Target, TnpV protein from Bacillota: MRLTKETRPIGLWGRMHRDYIKEHNPVRLNDLCLSGELWTYLADLNEQAQSRLKLIIEQMKAAVGVTERMKQHDQMAWVGAMNSIRHRAEEIVLYEIIYEEDVV

Starting antibody Fv: VH: QVQLQQSGPGLVKPSQTLSLTCGISGDSVSSTSALWNWLRQSPSRGLEWLGRTFYRGGWANDYAVSMKSRITINPDTSRNQFSLQLNSVTPEDTAVYYCARTGTPRSRSAPGAFDVWGRGTLVTVSS VL: QSVLTQPPSASGTPGQRVTISCSGSSSNIEVFGPNWYQQVPGKPPKLLIYYSNRRPSGVSDRFSGSKSGTSASLAISGLQSEDEADYYCEASILFSLDTVFGGGTKLTVL

Predicted complex (target, then binder):
């Protein structure tokens, strides 16, 4: 039994991971539910995913060369480049954190 | 079920522009759950990813580094299709060209993989 | 000379288990994969496995995948004559917008 109630949101990443383990390892999901740890686990995972995403986006902006000067000179190109970076970063987070093989 | 229908000429002269079109049924080219790709295959270089277009609050294009200077991929939302233009072709651009769909993390249909393919279009670059 | 290295050929007899390897690096296989495709001559590639070991619906459970570090394997159990095809691995590249394919493995069923 927990001494404190978890109040952090599980977010989009937490919901995606819950759905993933429900489909691929329902025994693990049951164990987390019965231990009372599910919400805290998903909230921790959500924060890890958000932090990882932010870091990857900044690393990719540097690697691709996306700058504030680019935004000022060609906003549509900047929007497109940022959409590409965000998509790739989400793929990385999906595979590193959401589809973590050991979550089963 | 998503299906892709390719069209375009099978013969292009050197130095001209190769143009192909991929029609989409069962999905939208502006779907935020999919990315729309062009690939090609030749005996000498095997399978090569050329680039993609996709929509996420704005259009994005990603092109293979080797192709960036010659390639354009455009969506057409009114016709629900996307196109490939490859400029200044040489006989080395002779290949079977494919369009293919990639899922996103939110699509649940094989994110990051080419899960739906067109039938392929042989394009020969020859005088 | 592919970024992803596959043996050019593999073979087995009906009923056997065969494996096809894919070697990459910390910037591709270790993070992204790989995905595996089967190509019967004259047809487009067909997705068999995504993210190293996940099977899309409609793909036989005779196909399985695994990954260890920068290397991955596709395994085909209960080999059948219709498994005779080319097999490709594919992965995205970390901090890049590119994706790359292995050179392919021609599987012969003896």
């Amino acid at each position: 039994m927990r001494l404190t109630k978890e109040t952090r949101p599980i977010g989009l990443w937490g919901r995606m991971h819950r759905d993933y383990i429900k489909e691929h390892n329902p025994v693990r999901l049951n164990d987390l539910c019965l231990s009372g740890e599910l919400w805290t686990y998903l909230a921790d995972l959500n924060e890890q995913a958000q932090s990882r995403l932010k870091l990857i986006i900044e690393q990719m902006k540097a690697a691709v060369g996306v700058t504030e000067r680019m935004k000022q000179h060609d906003q549509m190109a900047w929007v497109g480049a940022m959409n590409s970076i965000r998509h790739r970063a989400e793929e990385i987070v999906l595979y590193e954190i959401i589809y973590e093989e050991d979550v089963v | 079920q998503v299906q892709l229908q390719q069209s375009g000429p099978g013969l292009v002269k050197p130095s001209q522009t190769l143009s192909l079109t991929c029609g989409i049924s069962g999905d939208s080219v502006s779907s935020t759950s999919a990315l729309w790709n062009w690939l090609r295959q030749s005996p000498s270089r095997g399978l090569e990813w050329l680039g993609r277009t996709f929509y996420r609050g704005g259009w994005a294009n990603d092109y293979a580094v080797s192709m960036k200077s010659r390639i354009t991929i455009n969506p057409d939302t009114s016709r629900n299709q996307f196109s490939l233009q490859l400029n200044s072709v040489t006989p080395e651009d002779t290949a079977v060209y494919y369009c293919a769909r990639t899922g996103t993390p939110r699509s649940r249909s094989a994110p990051g993989a080419f899960d739906v393919w067109g039938r392929g279009t042989l394009v020969t670059v020859s005088s | 000379q592919s970024v992803l290295t596959q043996p050019p050929s593999a073979s087995g007899t009906p009923g056997q288990r065969v494996t096809i390897s894919c070697s990459g690096s910390s910037s591709n296989i270790e993070v992204f994969g790989p995905n595996w495709y089967q190509q019967v001559p004259g047809k487009p590639p067909k997705l068999l496995i995504y993210y190293s070991n996940r099977r899309p619906s409609g793909v036989s459970d005779r196909f399985s995948g695994s990954k260890s570090g920068t290397s991955a394997s596709l395994a085909i159990s209960g080999l059948q004559s219709e498994d005779e095809a080319d097999y490709y691995c594919e992965a995205s590249i970390l901090f890049s917008l590119d994706t790359v394919f292995g050179g392919g493995t021609k599987l012969t069923v003896l």

The site was largely helical, centred on target residues Asn83 to Tyr99, where charged side chains such as Arg88, Glu90 and Glu91 lay beside the hydrophobic Ile92, Leu94 and Tyr95. Numbering runs sequentially along each chain, not by an antibody scheme. All structures and outcomes here were computed, and none came from an assay. The starting Fv served as the first lead.

## Candidate 1: light-chain I93Q

Ile93, in CDR-L3, only grazed target Arg88. Predicted binding was unchanged with glutamine. A backbone hydrogen bond to Arg88 appeared, but apparently added little.

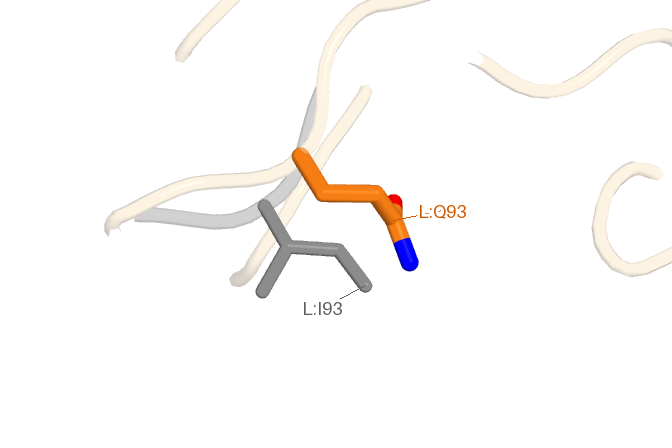
Light-chain I93Q, with no target residue near enough to draw; close-ups show old side chains in gray, new ones in orange and target residues in blue. The close-ups each come from a single predicted structure, whose polar contacts are dashed; the text follows the consensus of the predictions, so the two can differ.

## Candidate 2: heavy-chain R108G and P111L

In CDR-H3, Arg108 formed a salt bridge with target Asp19, while Pro111 packed against target Leu94 and hydrogen-bonded through the backbone to Tyr95. The pair reduced predicted binding. No reliable pose emerged. Adding glycine and removing proline may have loosened the loop, though neither mutation could be singled out.

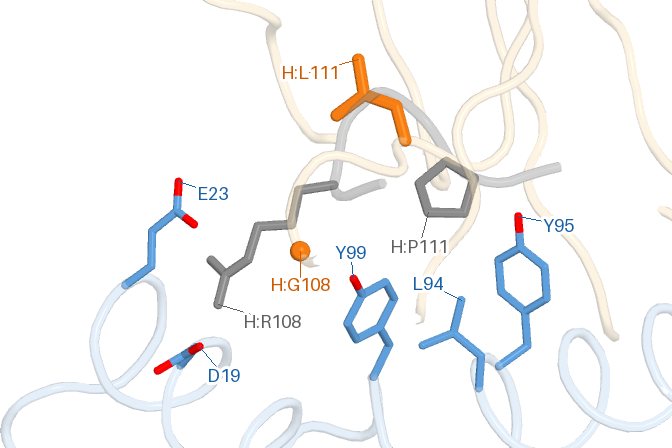
Heavy-chain R108G and P111L with target Asp19, Leu94 and Tyr95.

## Candidate 3: heavy-chain A60L and light-chain D98S

Heavy-chain Ala60, in CDR-H2, rested on target Gly80, and light-chain Asp98, in CDR-L3, brushed target Arg88. Predicted binding was sharply reduced. The complex could not be placed confidently. Leucine may have crowded a close approach, or serine removed a useful negative charge near Arg88.

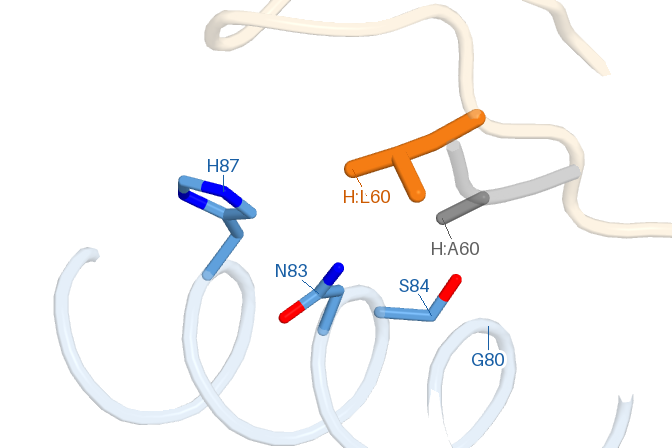
Heavy-chain A60L with target Gly80, Asn83, Ser84 and His87.

## Candidate 4: heavy-chain F54Y and light-chain F32M

Heavy-chain Phe54 (CDR-H2) covered target Asn83, Ser84 and His87; light-chain Phe32 (CDR-L1) lay against target Arg88 and Ile92. Replacing both greatly reduced predicted binding and left the pose uncertain. Either an added hydroxyl or a lost flat ring could have spoiled the fit.

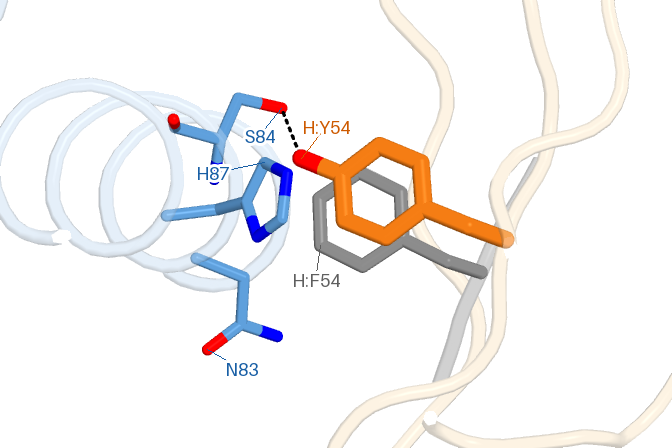
Heavy-chain F54Y with target Asn83, Ser84 and His87.

## Candidate 5: heavy-chain R108K

This mutation kept the positive charge that had paired with target Asp19. Predicted binding was about the same. Lysine held no steady contact, suggesting that the salt bridge was dispensable.

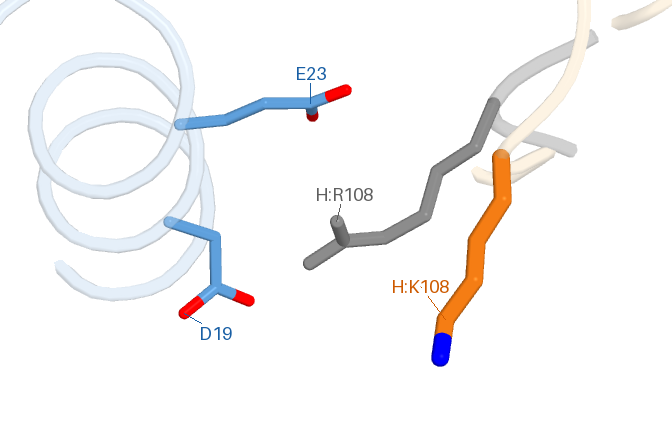
Heavy-chain R108K with target Asp19 and Glu23.

## Candidate 6: heavy-chain T104I and R108D

Thr104, in CDR-H3, skimmed target His87, and Arg108 was the partner of target Asp19. Together the mutations left predicted binding unchanged. Isoleucine remained marginal and aspartate found no lasting partner. Tolerance of a reversed charge again suggested that position 108 contributed little.

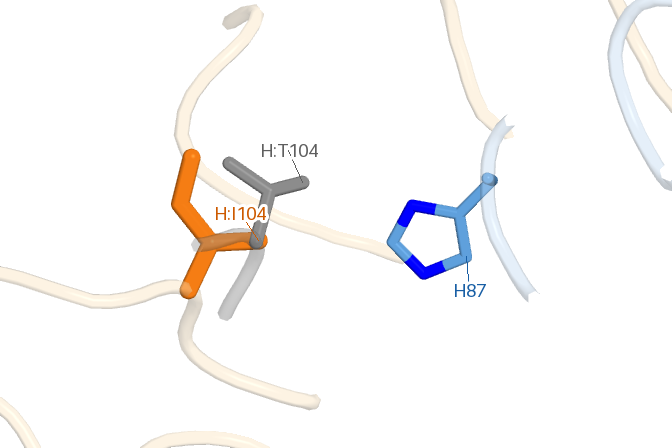
Heavy-chain T104I with target His87.

## Candidate 7: heavy-chain P105V

Pro105, in CDR-H3, packed against target Glu90, Glu91 and Leu94. Valine improved predicted binding, and this candidate became the current lead. It retained Glu90 and Leu94 without adding partners, so contacts did not explain the gain. Valine may have freed the backbone while preserving a compact hydrophobic surface.

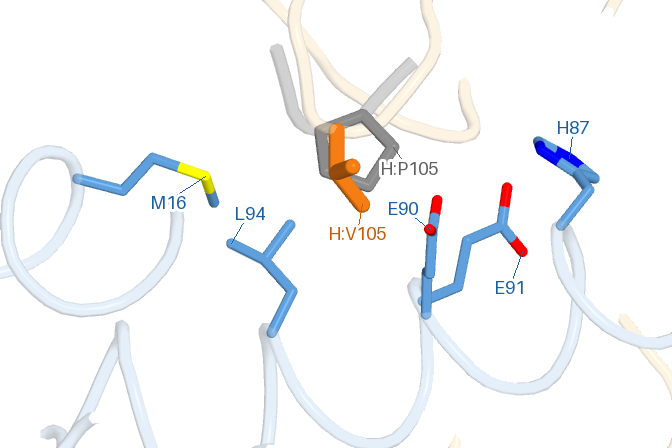
Heavy-chain P105V with target Glu90, Glu91 and Leu94.

## Candidate 8: heavy-chain G58Y

Gly58, in CDR-H2, lightly touched target Asn83. Predicted binding was reduced relative to the current lead. Tyrosine reached target Met76 and Val79 and made a backbone hydrogen bond to Asn83, but heavy-chain Arg56 lost its salt bridge with target Glu90. In this setting, the ring may have shifted the loop unfavorably.

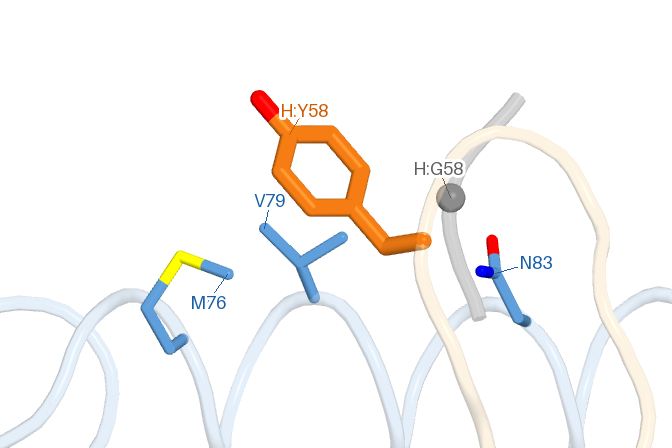
Heavy-chain G58Y with target Met76, Val79 and Asn83.

## Candidate 9: heavy-chain L35E

Leu35, in CDR-H1, sat against target His87. With glutamate, predicted binding was reduced. The acid hydrogen-bonded to His87 and formed a salt bridge with target Arg88, while heavy-chain Phe54 and Arg56 left target Asn83. The new polar contacts perhaps failed to repay the cost of stripping water from a charge.

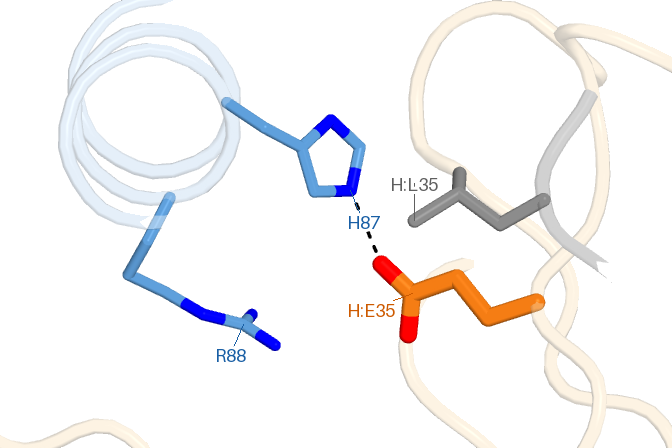
Heavy-chain L35E with target His87 and Arg88.

## Candidate 10: light-chain F95R

Phe95, in CDR-L3, lay on target Gln59 and Met60. Predicted binding was essentially unchanged. Arginine merely brushed target Ala63, so this lead seemed able to manage without the ring's packing.

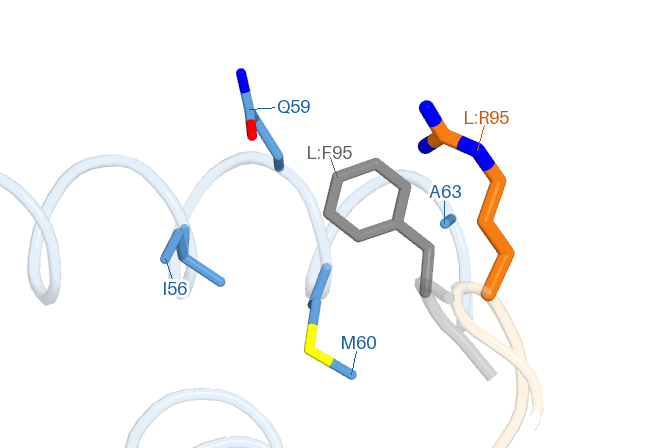
Light-chain F95R with target Gln59, Met60 and Ala63.

## Candidate 11: light-chain Y51D

Tyr51, in CDR-L2, packed against target Tyr95 and hydrogen-bonded to its backbone. Aspartate severely reduced predicted binding. No dependable pose remained, probably because a short acid could not replace the ring and brought negative charge near target Glu101.

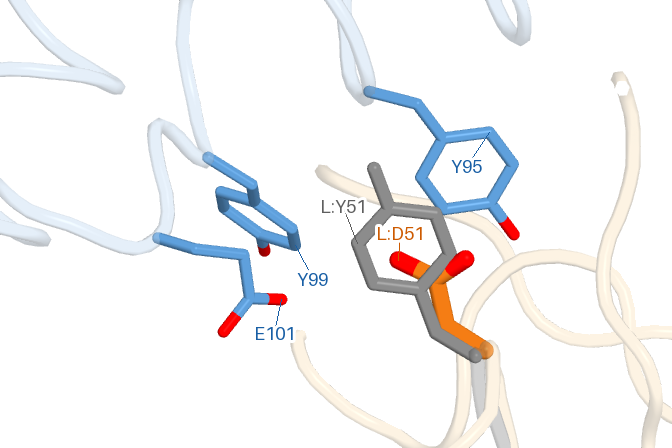
Light-chain Y51D, laid onto the earlier design's pose, with target Tyr95, Tyr99 and Glu101.

## Candidate 12: heavy-chain R106V

Arg106, in CDR-H3, leaned on target Leu12. The mutation left predicted binding about level. Valine hardly reached Leu12, implying that this contact mattered little.

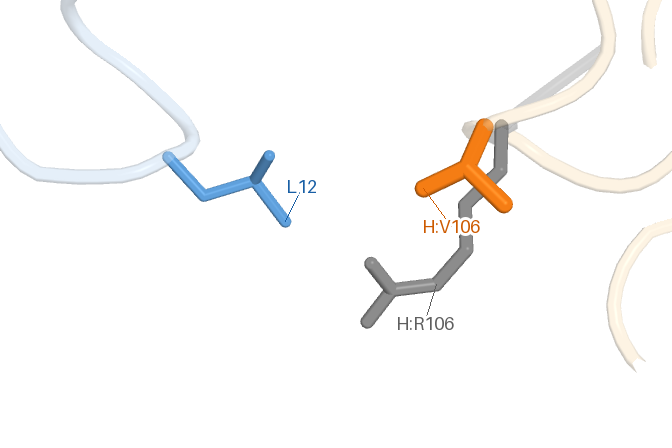
Heavy-chain R106V with target Leu12.

## Candidate 13: heavy-chain G112H

Gly112, in CDR-H3, made only glancing contact with target Glu91 and Tyr95. Predicted binding improved, making this the current lead. Histidine packed against Glu91 and hydrogen-bonded to it. Heavy-chain Val105 gained a backbone hydrogen bond to Glu91 and packing on target Tyr95, while heavy-chain Phe54 and Arg56 released target Asn83. The imidazole probably filled a gap while giving the acid a partner.

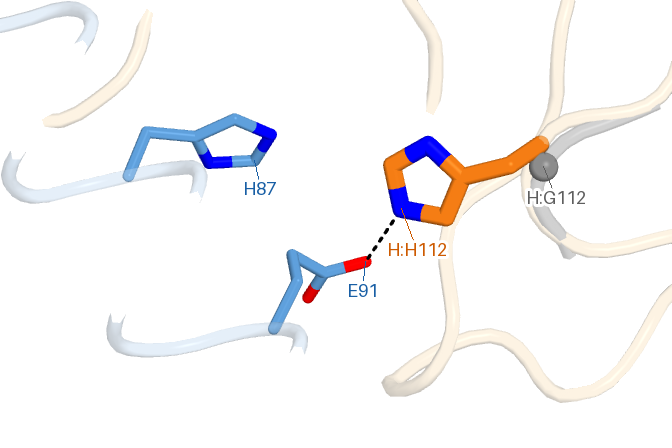
Heavy-chain G112H, with the old binder laid onto the new pose, beside target His87 and Glu91.

## Candidate 14: heavy-chain G58Y

This mutation was repeated on the His112 lead, where Gly58 still grazed target Asn83. Predicted binding was unchanged. Tyrosine packed on Asn83 and light-chain Arg54 gained a salt bridge with target Asp102, but packing elsewhere on target Ser84 and Val64 was lost. Gains and losses may have cancelled.

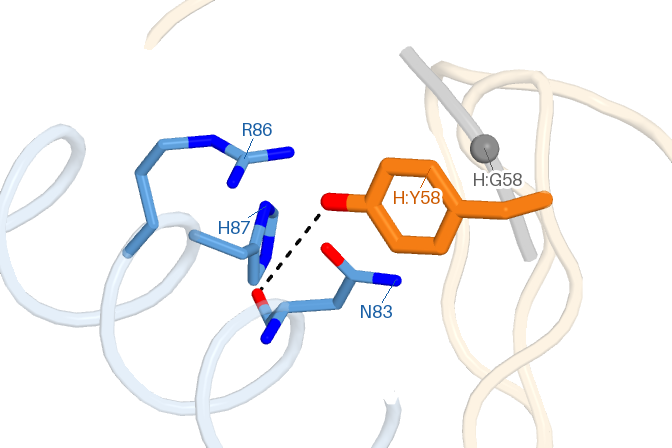
Heavy-chain G58Y with target Asn83, Arg86 and His87.

## Candidate 15: light-chain F95R

In the current lead, Phe95 packed against target Gln59. Arginine reduced predicted binding steeply. It scarcely touched Gln59 and Ala63, and light-chain Val31 lost its packing on target Ile92. Since the same mutation had been tolerated earlier, the shifted interface may have depended more on this ring.

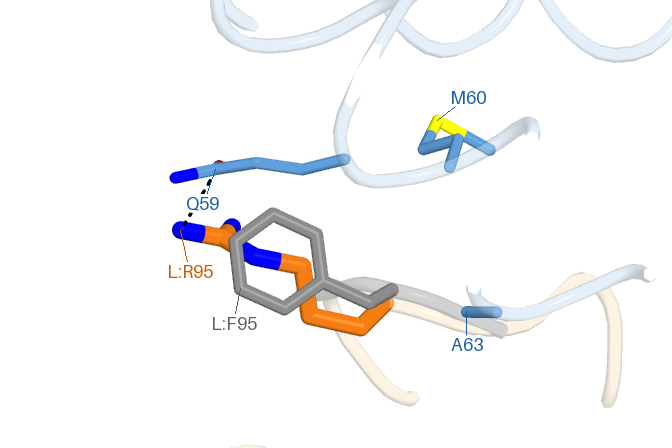
Light-chain F95R with target Gln59, Met60 and Ala63.

## Candidate 16: light-chain V31W

Val31, in CDR-L1, nestled against target Ile92. Predicted binding was greatly reduced, and no trustworthy pose was found. Tryptophan was probably too bulky for a spot that valine already filled.

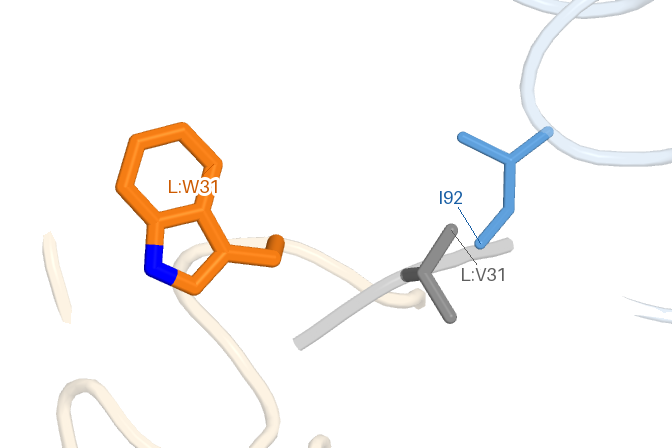
Light-chain V31W, laid onto the earlier design's pose, with target Ile92.

## Candidate 17: heavy-chain R56W and light-chain E30D

Heavy-chain Arg56 (CDR-H2) formed a salt bridge with target Glu90; light-chain Glu30 (CDR-L1) had no steady contact. The pair improved predicted binding and became the current lead. Trp56 packed across target His87 and Glu90, while Asp30 stayed unengaged. Light-chain Val31 gained target Tyr95, and light-chain Phe95 gained target Met60. The broad indole may have outweighed the lost salt bridge, but neither mutation was tested alone.

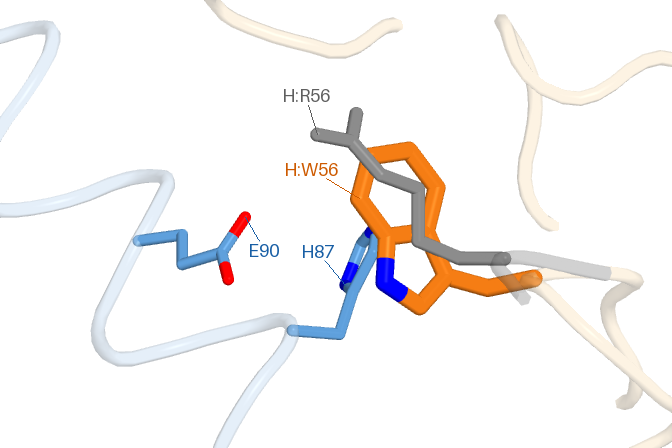
Heavy-chain R56W with target His87 and Glu90.

## The resulting design

Candidate 17 was the best overall, carrying heavy-chain R56W, P105V and G112H and light-chain E30D. Its predicted binding was greatly improved over the start, with moderate confidence in the modelled interface.

Final Fv: VH: QVQLQQSGPGLVKPSQTLSLTCGISGDSVSSTSALWNWLRQSPSRGLEWLGRTFYWGGWANDYAVSMKSRITINPDTSRNQFSLQLNSVTPEDTAVYYCARTGTVRSRSAPHAFDVWGRGTLVTVSS VL: QSVLTQPPSASGTPGQRVTISCSGSSSNIDVFGPNWYQQVPGKPPKLLIYYSNRRPSGVSDRFSGSKSGTSASLAISGLQSEDEADYYCEASILFSLDTVFGGGTKLTVL

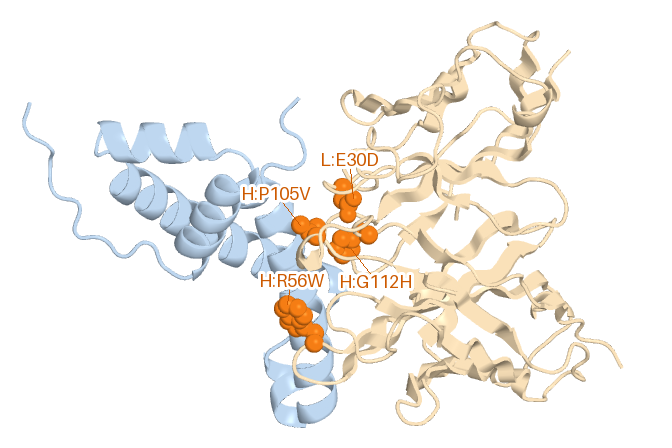
The final complex, with the target pale blue, the binder pale orange and side chains that differ from the start as orange spheres.

## What the predictions favored

The predictions favored close packing along the target helix from Ser84 to Tyr99. On the heavy chain, that meant compact, hydrophobic Val105 beside target Leu94 and Tyr95, and hydrogen-bonding His112 at target Glu91. Heavy-chain Leu35, Phe54 and Trp56 surrounded target His87 with hydrophobic and aromatic surface, although the two rings were never tested separately.

On the light chain, they favored small Val31 at target Ile92, aromatic Tyr51 at target Tyr95 and, once heavy-chain His112 was present, Phe95 near target Gln59 and Met60. Light-chain Phe32 and Leu97 also packed around target Arg88. Heavy-chain positions 106 and 108 tolerated substitution in the leads where they were tried.

The mutations to avoid were acids at heavy-chain 35 or light-chain 51, bulk at light-chain 31 and, in the later lead, arginine at light-chain 95. Tyrosine at heavy-chain 58 never helped. Extra contacts alone did not ensure better predicted binding, and a mutation tolerated in one lead could be costly in the next.